Designing a minibinder against an Acinetobacter DUF4123 protein

We start with a 66-residue minibinder, modelled against a DUF4123 domain-containing protein from Acinetobacter, or possibly one domain of it. Every structure and outcome here is a computed estimate, presumably reasonable but never measured.

Target: MINTDHPYFFINSLLDSESAYSLSKYTYLPDSLSDDRIINTISGEDFSIDYVNSILKSLKEDQELAFHSLVKTKSRKIYHIPMIDFSTSRLDREVYYRLKNFIDYKILSDMTFYSTGNSFHAYSSKLLTHKEWLKFMGSLLLVNPSNSSLKIIDNRWIGHRIMSGFSSLRWSNNSGIYKTLPKKTTFNLL

Starting binder: DVEFEDLSPDDKEEFIAFAKFFRRNVGPEAYGFDPNIVYGDPVLYRQFLKKALLLWAELERELAQR

Backbone model:
């Protein structure tokens, strides 16, 4: 059972009843090129907490649920919800400065952050066209400093997401690989 | 002291974006305010904006030195 700290409640606040959203059930297979991902598409009208809890219960032992960036409107326009998969253990001033330098301030201002145990996820409510989404994903590569071993953003995630044509972030904790459900968190700017 | 009225147009837009980010992600509770202060108390809201502006100015100065 998910609670109000789960990213569903951020996504729920931006749902359009006539738009289509996507989730997937997947098994972590790090070296496989096969796509075993099972896609579920749902309208904003039907995208309830009961639906999310139901799909979570349907996960096989080795599966996780991911939410996708893709939004298809009634008029068949394609948009993306901006997403970030971090690899850093802290959301501090350094992370903030890197994000501010490379991410459009309109995207950053509406961003919400979630702890995943070892790192973080983020979402913004500023919908992007596919072209804007590609530019955004490219800008995330620049957030990692070029002259440091410091890794803020997960570059492998960016690669996989661009190749697949959508961003996705884990919404479950089912397979035993992960420490926790994503849980709303804050920045330390003090 | 920094005043909002004295900011350039670009800096005003950036501060407004920062204030939204700050309220959402760092927020009033870091400064001892109720996180919901923006919903109806104009005195607390002005106090919150003053704190946000001071922090934003500090962060901008630090960033400029890097």
């Amino acid at each position: 059972m998910i609670n109000t700290d789960h990213p569903y409640f951020f996504i729920n606040s931006l749902l359009d009843s006539e738009s289509a959203y996507s989730l997937s059930k997947y098994t972590y297979l790090p070296d496989s090129l096969s796509d075993d991902r099972i896609i579920n598409t749902i309208s904003g009208e039907d995208f309830s907490i009961d639906y999310v809890n139901s799909i979570l219960k349907s996960l096989k032992e080795d599966q996780e649920l991911a939410f996708h960036s893709l939004v298809k409107t009634k008029s068949r326009k394609i948009y993306h919800i901006p997403m970030i998969d971090f690899s850093t253990s802290r959301l501090d001033r350094e992370v903030y400065y890197r994000l501010k330098n490379f991410i459009d301030y309109k995207i950053l201002s509406d961003m919400t952050f979630y702890s995943t145990g070892n790192s973080f996820h983020a979402y913004s409510s500023k919908l992007l066209t596919h072209k804007e989404w590609l530019k955004f994903m490219g800008s995330l590569l620049l957030v990692n400093p070029s002259n440091s071993s410091l890794k803020i953003i997960d570059n492998r995630w960016i690669g996989h997401r661009i190749m697949s044509g959508f961003s996705s972030l884990r919404w479950s904790n089912n397979s035993g690989i992960y420490k926790t459900l994503p849980k709303k968190t804050t920045f330390n700017l003090l | 002291d920094v005043e909002f009225e004295d900011l350039s147009p670009d800096d005003k837009e950036e501060f407004i974006a920062f204030a939204k980010f700050f309220r959402r992600n760092v927020g009033p509770e870091a400064y001892g305010f109720d996180p919901n202060i923006v919903y109806g108390d104009p005195v607390l809201y002005r106090q919150f904006l003053k704190k946000a502006l001071l922090l934003w100015a500090e962060l901008e100065r630090e960033l400029a030195q890097r």

The binder lays two helices against the target. On the first, F21 nestles among target Y96, L108, F113 and F187, while N25 hydrogen-bonds to the target backbone. On the second, L59 and L63 lean on target Y97, and E58 and E62 pair with target R93. Substitutions always refer to the binder, and this design is the current lead as we begin.

1. Once A17->H, N25->W, L59->W and L63->H are made, the predicted interaction is severely undermined. No reliable bound arrangement emerges. N25 had bonded to the backbone of target M111, and the other three had rested on target Y105 or around Y97. Rings may crowd these places, but we cannot single out a cause.

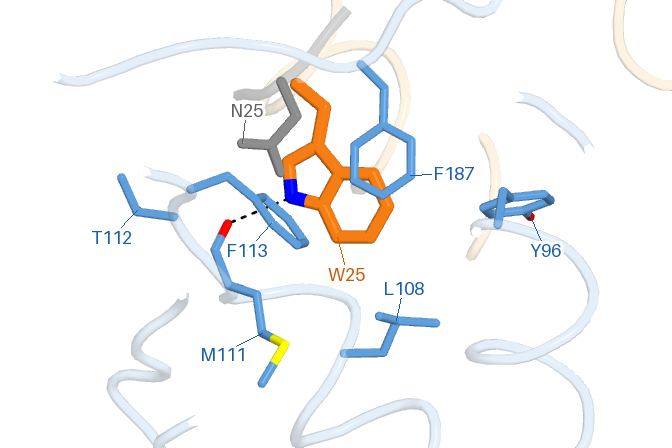
N25->W near target Y96, L108, M111, F113 and F187, with the old side chain gray, the new one orange and target residues blue. Here and below, any dashes link polar atoms that lie close in one sampled model; only those that persist from model to model count as bonds in the text.

2. Consider N25->D. Predicted affinity is neither raised nor lowered, so the current lead stays. Aspartate lacks the amide hydrogen-bond donor and loses the bond to target M111, but forms a salt bridge with target K184. Binder F21 also slips off target L108 and F113. The gain and losses may roughly cancel.

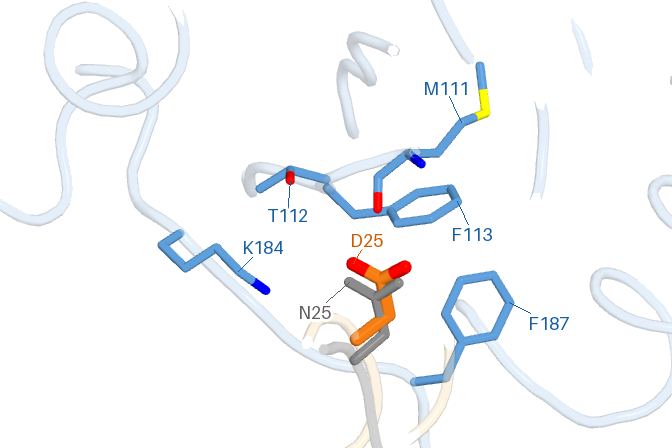
N25->D beside target M111, F113, K184 and F187.

3. For F18->E, R24->G, L55->T and E60->V, the computed call is much worse. The model cannot place this candidate with confidence. Previously F18 lay against target Y96, R24 against D110 and T112, and E60 paired with K100. Charge replacing an aromatic ring, or glycine loosening a helix, could each contribute.

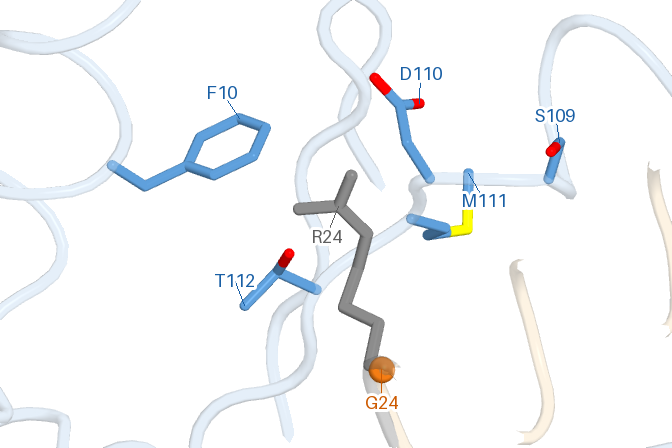
R24->G near target S109, D110, M111 and T112.

4. Here's the takeaway for A17->Y, F18->Y, L55->P and L63->M: predicted binding deteriorates sharply. Again there is no dependable pose. Proline tends to break helices, and tyrosine may not fit where little A17 met target Y105, but neither idea is tested alone.

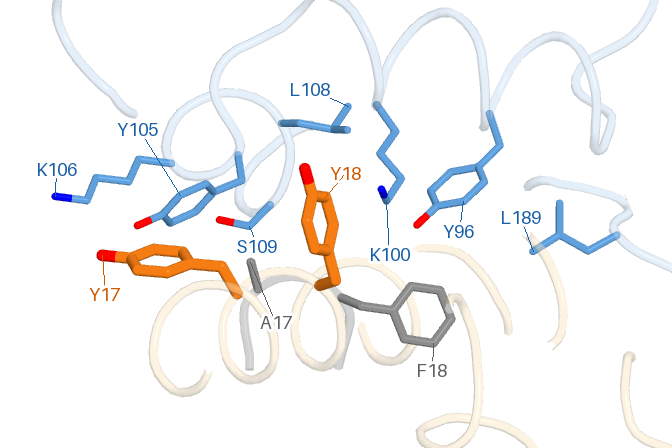
F18->Y and A17->Y near target Y96, K100, Y105 and L108.

5. Once F21->V is made, the modelled interaction is undermined. Valine keeps target L108 and picks up S109, but cannot reach Y96, F113 or F187. A new hydrogen bond from binder N25 to the target F113 backbone does not compensate. This aromatic pocket appears to need a larger side chain.

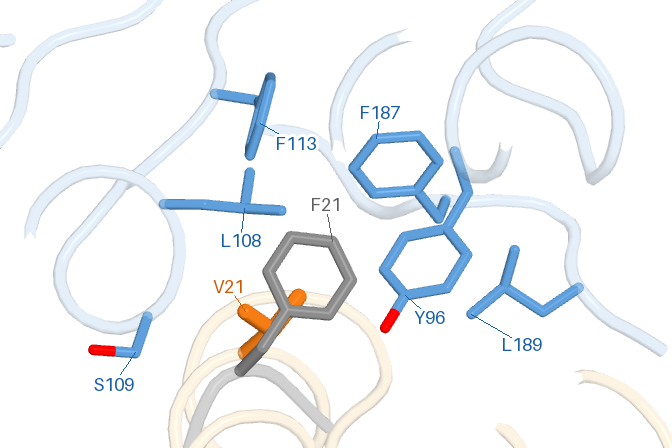
F21->V among target Y96, L108, S109, F113 and F187.

6. Consider G40->S. Predicted affinity is raised, and this candidate becomes the current lead. Neither residue at this loop position steadily touches the target, so direct contacts do not explain the gain. Serine may restrain a flexible loop, though that is conjecture.

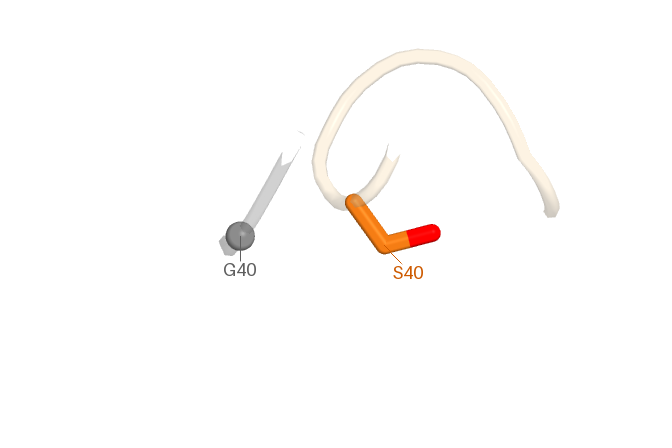
G40->S, with no target residue near enough to be drawn.

7. For F21->Y, N25->F, L59->M and R66->M, the computed call is much worse. No convincing complex forms. The candidate adds a hydroxyl at the aromatic pocket, removes the amide that bonded to target M111, reshapes the contact with Y96 and Y97, and drops the charge that paired with E94. Their shares of the loss are unknown.

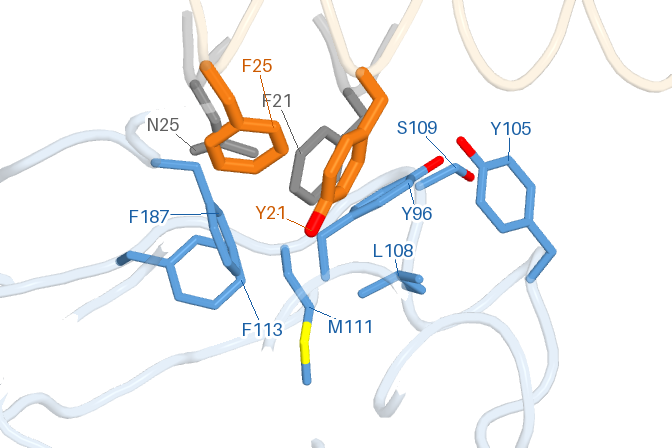
F21->Y and N25->F near target Y96, L108, M111, F113 and F187.

8. Here's the takeaway for N25->S, E58->A, E62->K and L63->T: predicted binding deteriorates greatly. Serine keeps the contacts of N25, although binder R24 leaves target T112. On the second helix, both salt bridges to target R93 disappear, along with the hydrogen bond to Y97 and the packing on K100. Replacing the acids beside an arginine, one of them with lysine, is a plausible cause, though not an isolated one.

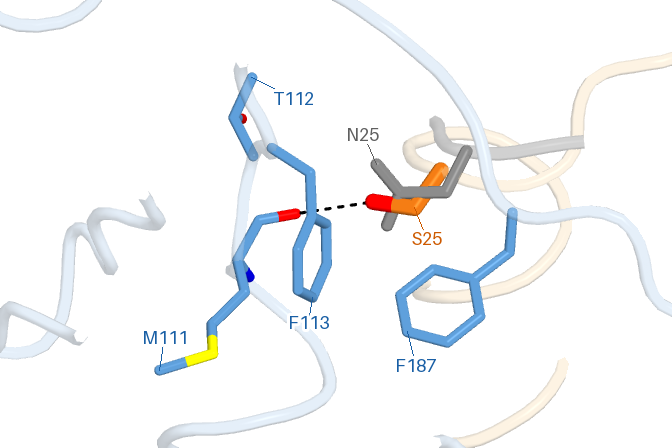
N25->S beside target M111, T112, F113 and F187.

9. Once E60->R is made, the predicted interaction is preserved, and we keep the current lead. Glutamate formed a salt bridge with target K100, whereas arginine makes no lasting contact. That bridge seems dispensable, perhaps because binder E14 also pairs with the same lysine.

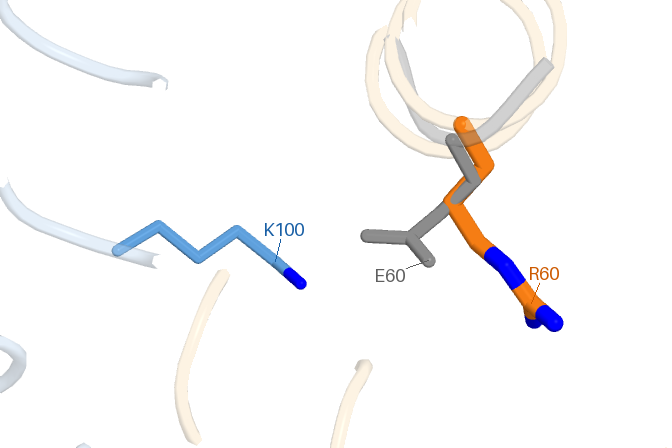
E60->R near target K100.

10. Consider K20->S, N25->Y, L55->I and E60->L. Predicted affinity is lowered drastically, and the pose becomes uncertain. In the current lead, K20 only grazes target S109 and D110, L55 rests on L189 and L190, and the E60 bridge looks expendable. That casts suspicion on a ring replacing N25 against the target backbone, but such rings have only appeared alongside other substitutions.

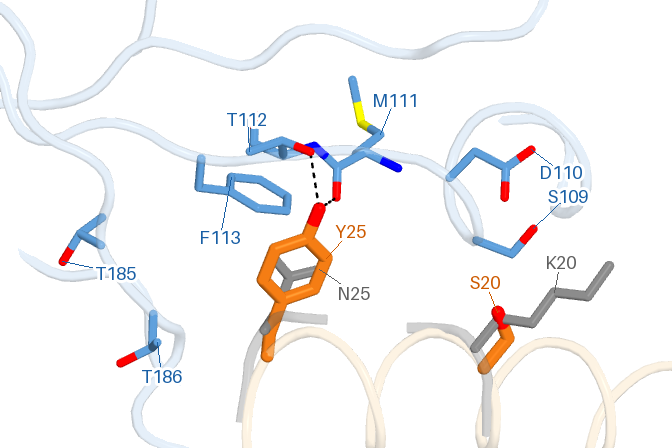
N25->Y and K20->S near target S109, D110, M111, T112 and F113.

11. For E62->Q, the computed call is no difference, and the current lead stands. Glutamine trades the salt bridge to target R93 for a hydrogen bond and still bonds to Y97. A neutral polar group seems sufficient here, at least while binder E58 supplies a negative charge.

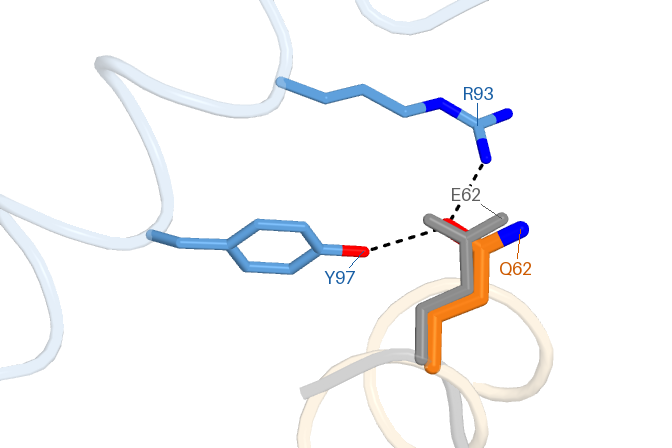
E62->Q beside target R93 and Y97.

12. Here's the takeaway for E14->F: predicted binding deteriorates steeply. The salt bridge to target K100 gives way to packing on Y105. Binder F18 shifts from target L189 toward K100 and L108, F21 picks up S109, and Y31 loses L190. The lost charge pair and this rearrangement probably outweigh the new packing.

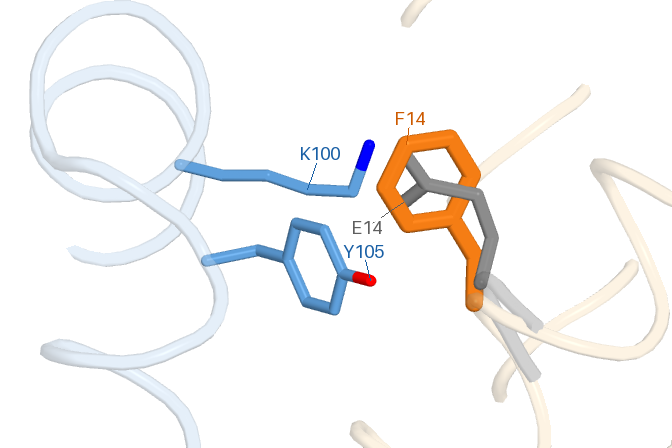
E14->F near target K100 and Y105.

13. Once L59->Y is made, the modelled interaction is badly undermined. Yet tyrosine keeps leucine's partners, target R93, Y96 and Y97, and adds packing and a backbone hydrogen bond at L189. The contacts do not account for the loss, though the larger ring may strain the fit.

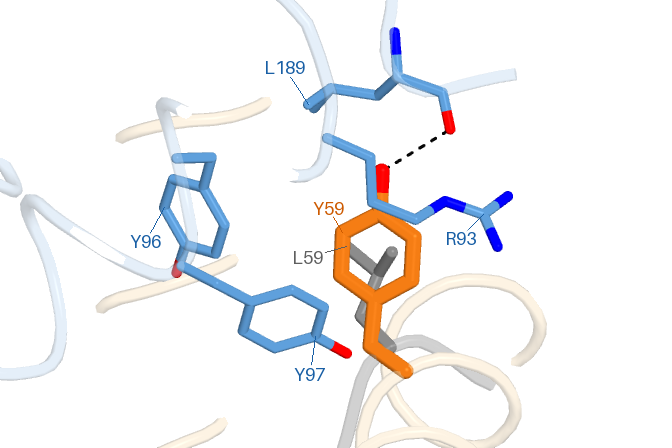
L59->Y among target R93, Y96, Y97 and L189.

14. Consider L55->M. Predicted affinity is essentially unchanged, so the current lead remains. Methionine stays on target L189 but lets go of L190, suggesting some latitude in hydrophobic shape here.

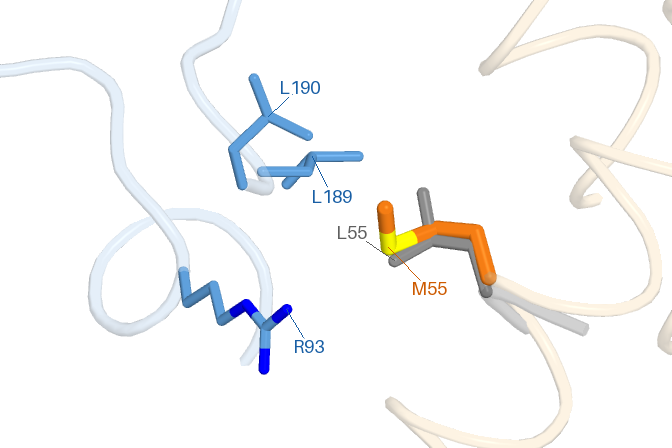
L55->M near target R93, L189 and L190.

15. For E14->D, D41->N, A52->I and E60->Q, the computed call is better, and this candidate becomes the current lead. The shorter D14 keeps the salt bridge to target K100, while Q60 merely brushes that lysine. Positions 41 and 52 have no stable target contact before or after. Elsewhere, binder K20 gains a salt bridge with target D110, F21 reaches L189, and V26 reaches F187. The first helix may be better seated, but no single substitution can take the credit.

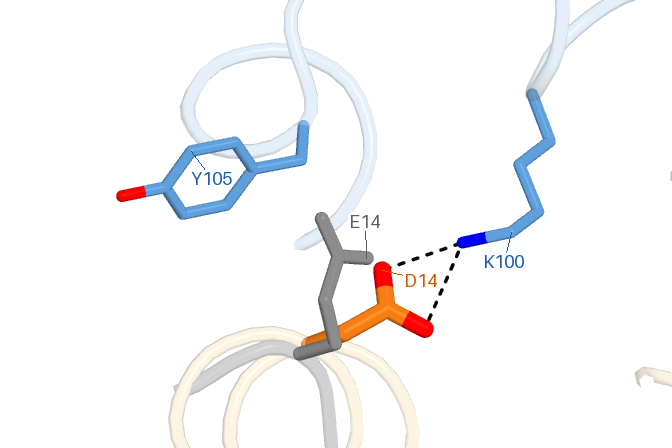
E14->D near target K100 and Y105.

The best design overall is candidate 15, carrying G40->S together with E14->D, D41->N, A52->I and E60->Q. It is predicted to bind far better than the starting design, with a confidently modelled interface.

Final binder: DVEFEDLSPDDKEDFIAFAKFFRRNVGPEAYGFDPNIVYSNPVLYRQFLKKILLLWAELQRELAQR

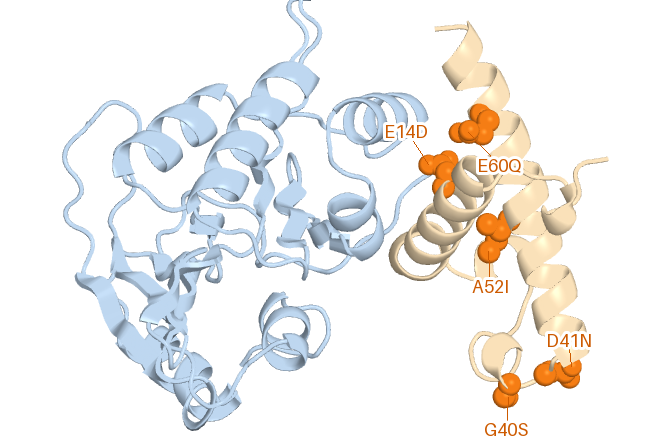
The final complex, with the target pale blue, the binder pale orange and side chains that differ from the start as orange spheres.

So what does this target want? On the binder's first helix, the predictions favor phenylalanine at 21, filling the pocket of target Y96, L108, F113, F187 and L189, and an acid at 14 facing K100. They favor a compact polar residue at 25, asparagine or aspartate, beside the target backbone. On the second helix, they favor leucine at 59 against target Y96 and Y97, and accept leucine or methionine at 55. Facing target R93, the best design keeps glutamates at 58 and 62, though glutamine serves at 62. Position 60 can give up its salt bridge, and serine is preferred to glycine at loop position 40.

The predictions argue against shrinking F21 to valine, or putting aromatic rings at 14 and 59, even when they add contacts. On weaker evidence, from combined substitutions, they also discourage rings at 25 and removing both acids that face target R93.